Researcher: The target is a DUF5625 domain-containing protein from Pseudomonadota: MASAVVLLGVAWQLACSDSSQVPEVLASASLPMARAGASARIDFTVTQAHLATRRRLMVALDFPQTQDGKLEDSLLQQDVPVALDVVLVQNGQLIAIPIQDYRALLEPSRGRANSDVVNLHLYGHDGSTSSGVLAGFYPPQAGHYTATVRTIQDQPRFAGIRTTVKIVPFYNTGE

The starting nanobody, numbered sequentially along its chain, is: DVQLVESGGGLVQPGGSLRLSCAASESIANINSLAWYRQGPGEQRELVAVIFSSGFTAYADSVKGRFTISRDNAKNMVYLLMSNLRPEDTAVYYCNRINADPWGQGTQVTVSS

Predicted structure:
Amino acid sequence: MASAVVLLGVAWQLACSDSSQVPEVLASASLPMARAGASARIDFTVTQAHLATRRRLMVALDFPQTQDGKLEDSLLQQDVPVALDVVLVQNGQLIAIPIQDYRALLEPSRGRANSDVVNLHLYGHDGSTSSGVLAGFYPPQAGHYTATVRTIQDQPRFAGIRTTVKIVPFYNTGE
Amino acid sequence: DVQLVESGGGLVQPGGSLRLSCAASESIANINSLAWYRQGPGEQRELVAVIFSSGFTAYADSVKGRFTISRDNAKNMVYLLMSNLRPEDTAVYYCNRINADPWGQGTQVTVSS
Repeated sequence: MASAVVLLGVAWQLACSDSSQVPEVLASASLPMARAGASARIDFTVTQAHLATRRRLMVALDFPQTQDGKLEDSLLQQDVPVALDVVLVQNGQLIAIPIQDYRALLEPSRGRANSDVVNLHLYGHDGSTSSGVLAGFYPPQAGHYTATVRTIQDQPRFAGIRTTVKIVPFYNTGE
Repeated sequence: DVQLVESGGGLVQPGGSLRLSCAASESIANINSLAWYRQGPGEQRELVAVIFSSGFTAYADSVKGRFTISRDNAKNMVYLLMSNLRPEDTAVYYCNRINADPWGQGTQVTVSS
């Protein structure tokens, strides 16, 4: 299990022994997952400071941790496909960003990850929130980005569950 | 798996208009984004317009306000309406999904007095 490092001034006052940190969220939007045809548009800015870290970004999908764990277990066994695209506008030009599905995110040598359909995978949890991952990408430049996510299959097991798509840094959680 | 075929190019005078069409071989309803690219003489191919399944569009600055991308999922068509054309819009125009191979033949647009 990876631990976040607390580097904020407030965190300095709290001591490093309890240093769990939520990764910086660049942007988020609601995306109901129960029915096909739902969509979310997520506008976000990548800064020069982020580029300096050389860190990939992840398109995450969070939902409240379920009491019986059945939704989470089902994500290990059943595909939950969504459509995803990311574009950058820079110097008046549009740039399409190659998307890495979960498998390509973990094993980049598995060929090129130019996919507009990805599957949701469980990434982790923190006791109250289950965190999924849809995809990752390398931001090639600072600038303004737009991601669009669309559900393409009914998933009734998500009925009544609030789900949030987030753009966050990708962490290697230990290999 | 989905083939996209461009048409509607031609010779037009500066300030003129053209509508490019892109016919899909199958339903485009499940395709999240569709785009027009262009490649001018001696230039790299560039993305000029994109339309998402949500209906949201984005444009390169060089064409913003002059070009309009649209999609008709019922007809499996993508369109690019080009107005107030300039000589620098001369290019082969391609329709494709974002980040997809292979490319079609494209359709030539030539803007010349």

Modeller: All structures and binding effects here are computed predictions, not laboratory measurements.

Researcher: Binder S33 hydrogen-bonds to target D85 and rests against it. Is S33D predicted to be neutral for binding?

Modeller: No, it is predicted to be highly detrimental. No reliable binding arrangement emerges. Aspartate probably crowds this spot, and its negative charge may repel target D85.

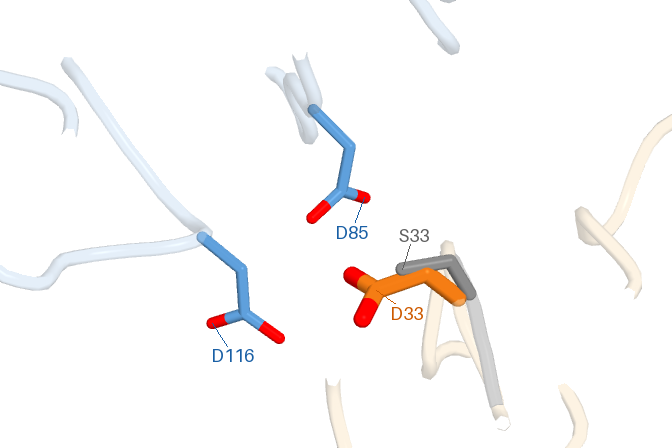
S33D overlaid on the earlier pose near target D85 and D116, with the old side chain gray, the new one orange and target residues blue. These views use one predicted model apiece and draw its polar contacts as dashes; the description keeps to bonds found in a majority of the models.

Researcher: Binder N99 touches target A96 and hydrogen-bonds to the backbone of target I97. Could N99D boost predicted affinity?

Modeller: No, it is expected to reduce binding. Aspartate only grazes that stretch, and binder N30 loses its backbone hydrogen bond to target R150. The target backbone may need a hydrogen-bond donor, which asparagine offers and aspartate lacks.

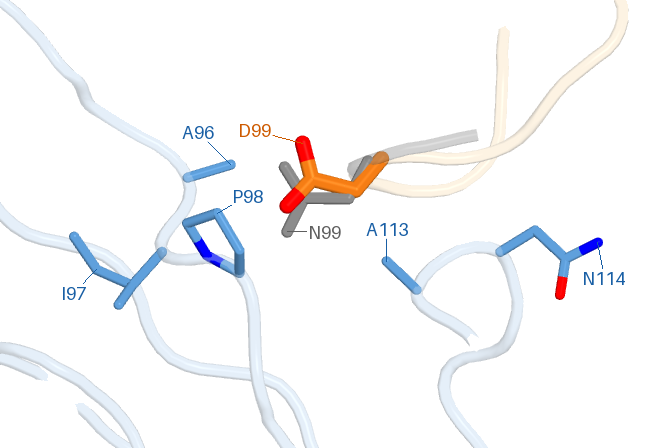
N99D beside target A96, I97, P98 and N114.

Researcher: Binder N32 sits against target A83 and hydrogen-bonds to target D85 and T148. Would N32G be a step backward?

Modeller: Yes, modelled binding worsens. Glycine keeps only faint contact, and binder N30 and S53 lose their hydrogen bonds to target R150. Removing the side chain probably leaves a gap and loosens CDR1.

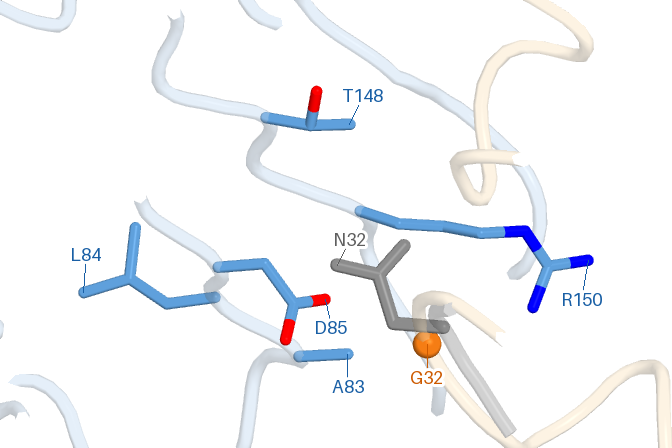
N32G near target A83, D85, T148 and R150.

Researcher: Binder S54, in CDR2, just brushes target S39. Is S54K a neutral replacement?

Modeller: Yes, predicted binding is about the same. Lysine leans on target S39, but hydrogen bonds to target R150 and some packing against target D85 disappear, perhaps cancelling the gain. The starting design remains the reference.

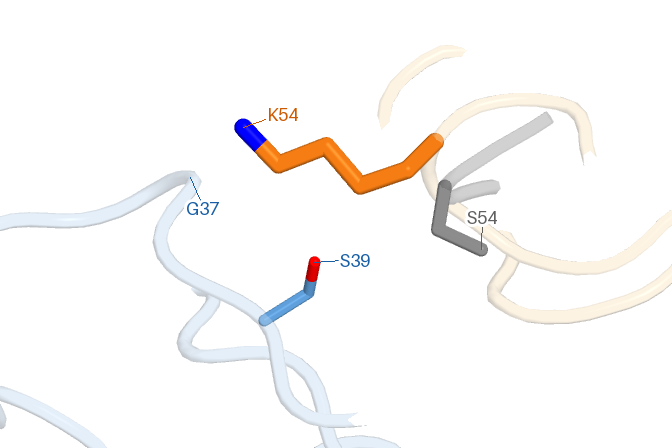
S54K beside target G37 and S39.

Researcher: Binder N30 bonds through its backbone to target R150, binder S33 bonds to target D85, and binder F52 covers target D85, V87 and T148. Could N30W, S33N and F52A together boost modelled binding?

Modeller: No, they are predicted to reduce it sharply. The candidate finds no dependable fit. Lost aromatic packing or crowding near target D85 could contribute, but the effects cannot be separated here.

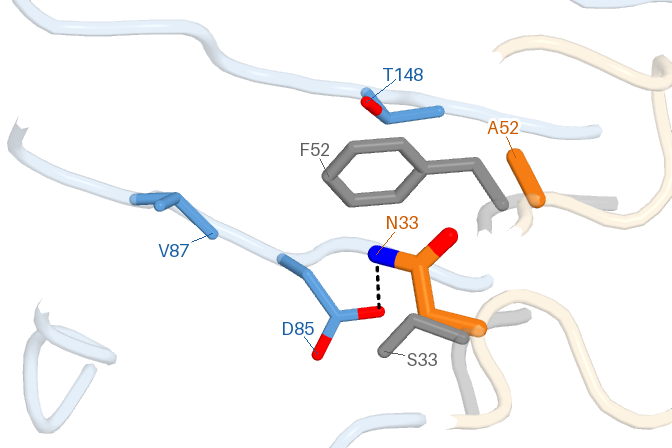
S33N and F52A with target D85, V87 and T148.

Researcher: Binder I31 has only glancing contact with target D116 and R150. Would I31V set the binder back?

Modeller: No, in the predictions it is more like standing still. Valine still skims target D116, so the missing methyl group apparently matters little. The reference keeps isoleucine.

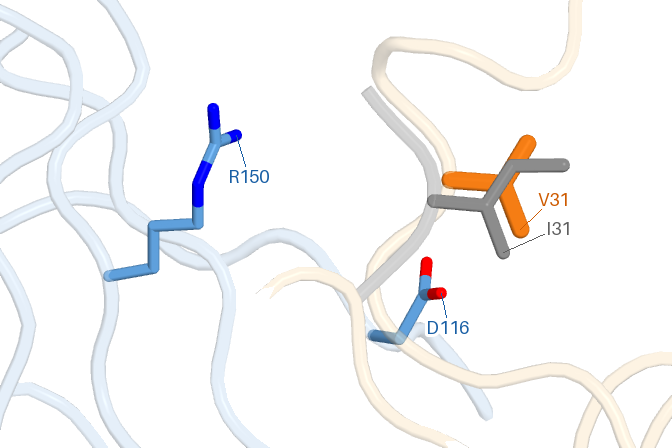
I31V near target D116 and R150.

Researcher: Binder F52 lays its ring across target D85, V87 and T148. Is F52N neutral?

Modeller: No, the computed effect is strongly detrimental. Of those contacts, asparagine retains only T148, and a new hydrogen bond from binder S54 to target S39 does not compensate. This strand surface seems to need broad, nonpolar cover.

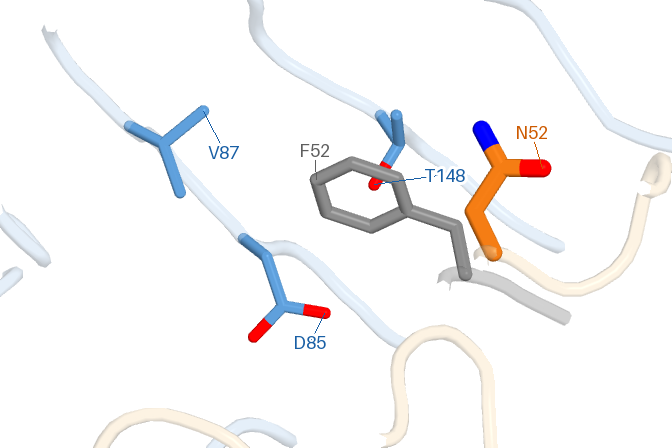
F52N against target D85, V87 and T148.

Researcher: Back at binder N32, with its contact to target A83 and bonds to target D85 and T148, could N32F raise predicted affinity?

Modeller: Yes, it is expected to boost binding, and this candidate becomes the reference. Phenylalanine nestles against target A83, D116 and V117, while binder I31 reaches target I152. That packing apparently outweighs the lost hydrogen bonds and reduced packing by binder S33 and F52.

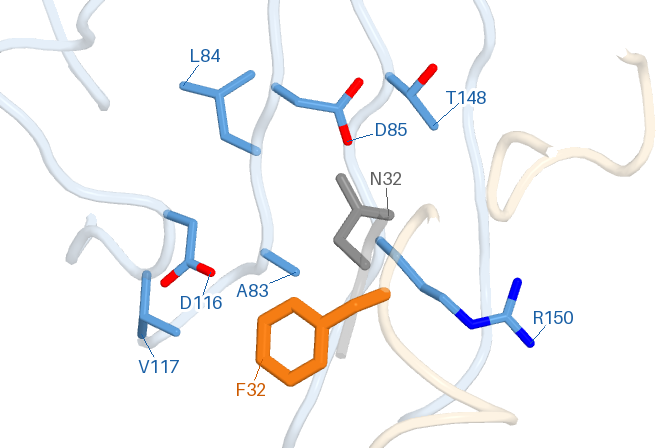
N32F among target A83, D85, D116, V117 and T148.

Researcher: Binder F56 lies against target R41, binder R97 forms a salt bridge with target D116, and binder I98 touches target D85, V87 and A96. Would F56Y, R97Y and I98L together be a step backward?

Modeller: Yes, predicted binding worsens greatly, and the binder cannot be placed with confidence. Removing the salt bridge is a plausible cause, though no replacement is tested alone.

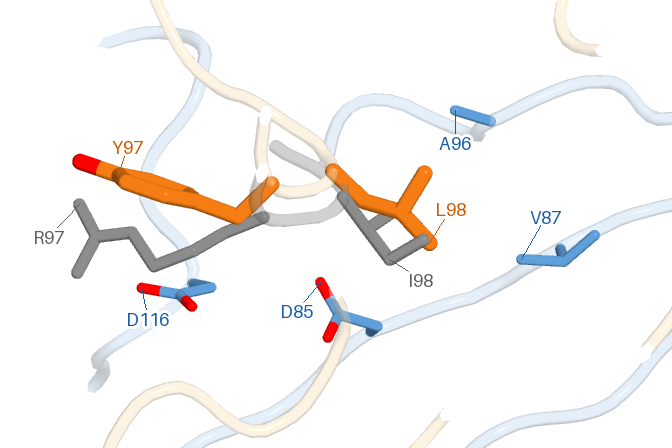
I98L and R97Y with target D85, V87, A96 and D116.

Researcher: Binder N99 bonds to the backbone of target I97 and touches target N114, while binder A100 grazes target D116. Is N99T with A100D neutral?

Modeller: No, the pair is predicted to be detrimental. Threonine bonds to the backbone of target D116 instead, and aspartate finds no lasting partner. Losing the original bond, or adding negative charge near target D116, may be responsible.

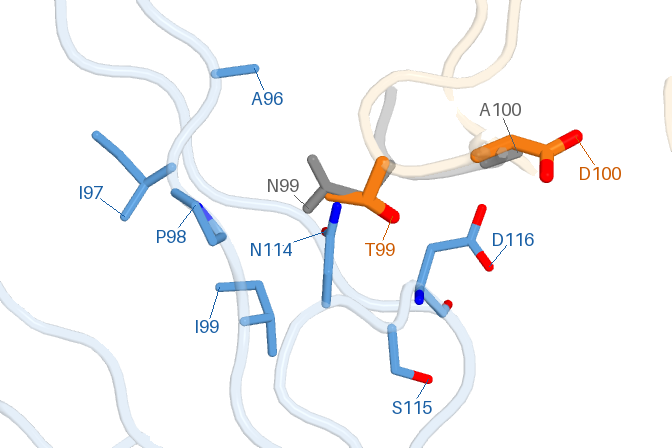
N99T and A100D near target I97, N114 and D116.

Researcher: Binder N30 has its backbone bond to target R150, and binder F32 contacts target A83, D116 and V117. Could N30L with F32Y strengthen modelled binding?

Modeller: No, it is expected to fall steeply. Leucine keeps the backbone bond, and tyrosine loses only the contact with target D116. Its hydroxyl may fit poorly, but these small contact changes do not explain so large a drop.

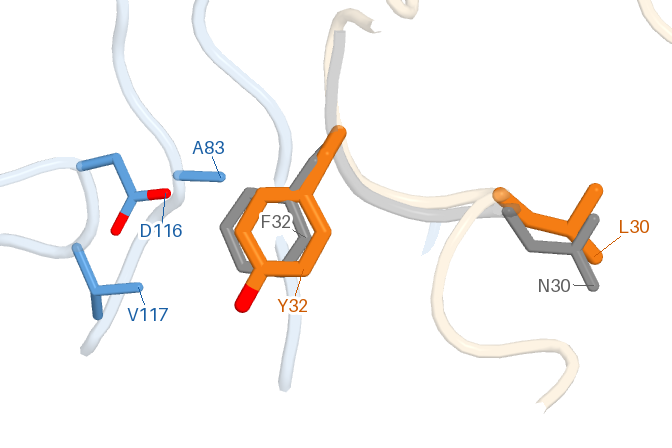
F32Y and N30L with target A83, D116 and V117.

Researcher: Binder S33 still hydrogen-bonds to target D85. Would S33N alone be a setback?

Modeller: Yes, computed binding is far worse, with no credible docked arrangement. Since uncharged asparagine fares as badly as aspartate, size is probably the shared problem.

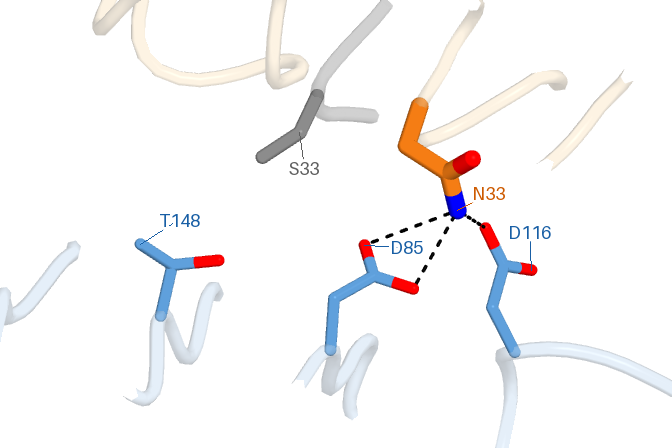
S33N near target D85, D116 and T148.

Researcher: In CDR2, binder F56 touches target R41 and binder A58 touches target L94. Is F56Y with A58L neutral?

Modeller: No, it is predicted to be beneficial, and both join the reference. Tyrosine contacts target R41 and T146, leucine spans target V87, V89 and L94, and binder S53 settles against target R150. Fuller coverage of the nonpolar strand patch is a likely reason, though neither replacement is isolated.

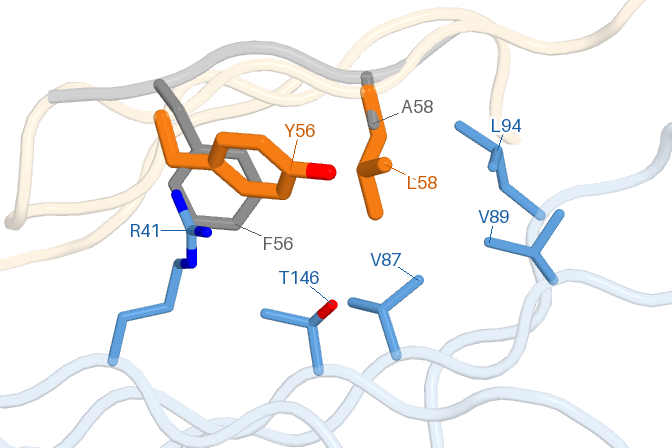
A58L and F56Y against target R41, V87, V89, L94 and T146.

Researcher: Binder A100, in CDR3, now has no stable target contact. Could A100R boost predicted affinity?

Modeller: No, binding is expected to stay level, so the reference stands. Arginine forms a salt bridge with target D116 and bonds to the backbone of target N114. The cost of ordering a flexible, charged side chain and displacing its water may offset those gains.

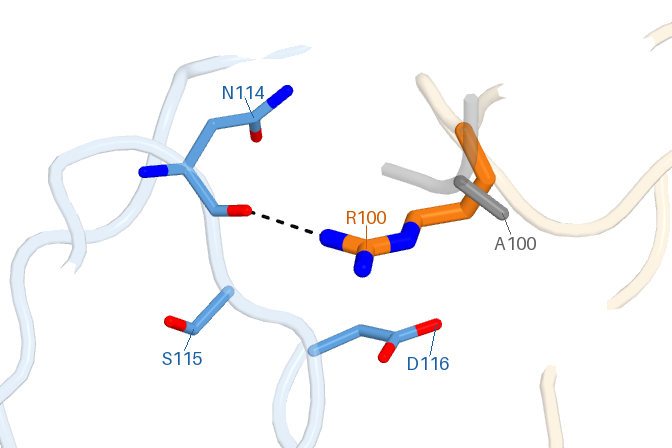
A100R beside target N114, S115 and D116.

Researcher: Binder F32 rests on target A83, D116 and V117, binder I98 rests on target D85, V87 and A96, and binder A100 remains free. Would combining F32N, I98L and A100R be a step backward?

Modeller: No, it is a predicted step forward, and all three enter the reference. Asparagine regains its bonds to target D85 and T148 and adds a backbone bond to target D116. Leucine keeps isoleucine's partners. Arginine now forms a salt bridge with target D85 and lies along target N114 to D116. The replacements may cooperate around target D85, since neither asparagine nor arginine offers an advantage in the single comparisons.

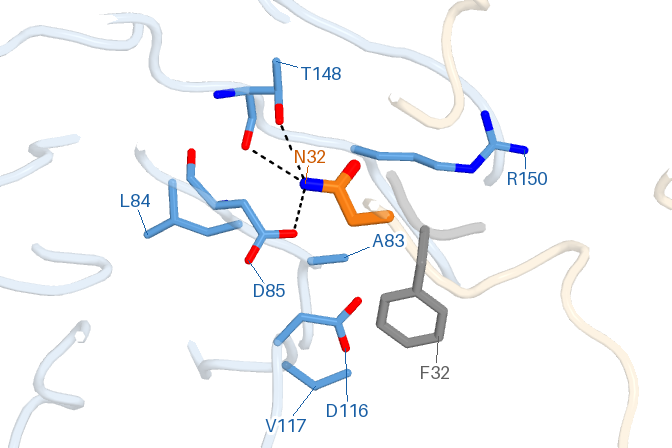
F32N among target A83, D85, D116 and T148.

Researcher: Binder S33 bonds to target D85, binder L58 covers target V87, V89 and L94, and binder Y59 skims target L94. Are S33R, L58N and Y59S together neutral?

Modeller: No, they are predicted to be severely detrimental, leaving no trustworthy complex. Arginine may be too bulky despite its complementary charge, and asparagine is a poor match for a nonpolar patch, but the blame cannot be assigned.

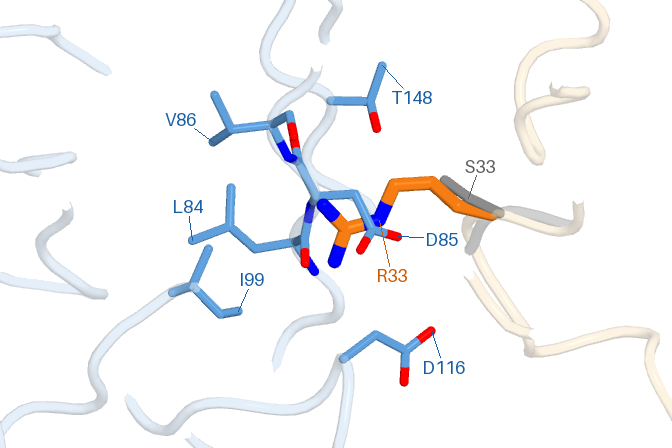
S33R overlaid on the earlier pose near target D85, D116 and T148.

Researcher: Binder S53 leans against target R150. Could S53K improve modelled binding?

Modeller: No, it is expected to stay about level, and serine is kept. Lysine still touches target R150 but brings two positive charges close together. Its flexibility and the surrounding water may soften the repulsion.

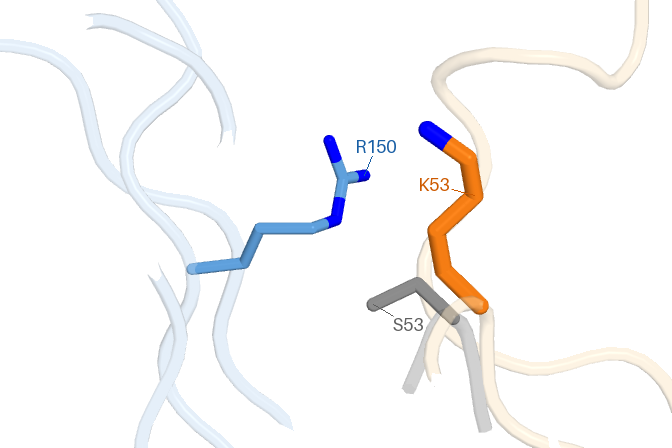
S53K beside target R150.

Researcher: Which candidate is best overall?

Modeller: The one carrying F56Y, A58L, I98L and A100R, with binder position 32 back at asparagine. It is predicted to bind far better than the start, through a confidently modelled interface: DVQLVESGGGLVQPGGSLRLSCAASESIANINSLAWYRQGPGEQRELVAVIFSSGYTLYADSVKGRFTISRDNAKNMVYLLMSNLRPEDTAVYYCNRLNRDPWGQGTQVTVSS

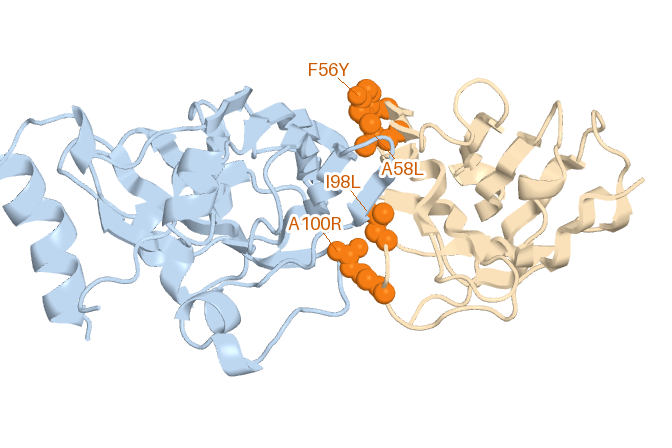
The final complex, with the target pale blue, the binder pale orange and side chains that differ from the start as orange spheres.

Researcher: What does this target want from a binder?

Modeller: Around target D85, the predictions favor a small hydrogen-bonding serine at binder position 33, supported by binder N32 and R100. Binder position 32 needs a side chain that fills the space by target A83, with phenylalanine or asparagine serving depending on the neighbors.

Across the strands, they favor nonpolar cover: binder F52 over target V87 and T148, binder L58 over target V87, V89 and L94, and a branched aliphatic residue at binder position 98 by target A96. An aromatic ring at binder position 56 lies against target R41. The support for binder Y56, L58 and L98 comes only from combined replacements.

The predictions argue against enlarging binder S33, removing the ring of binder F52, putting glycine at binder position 32, or making binder N99 acidic. Extra contacts at the edges do not by themselves bring stronger predicted binding.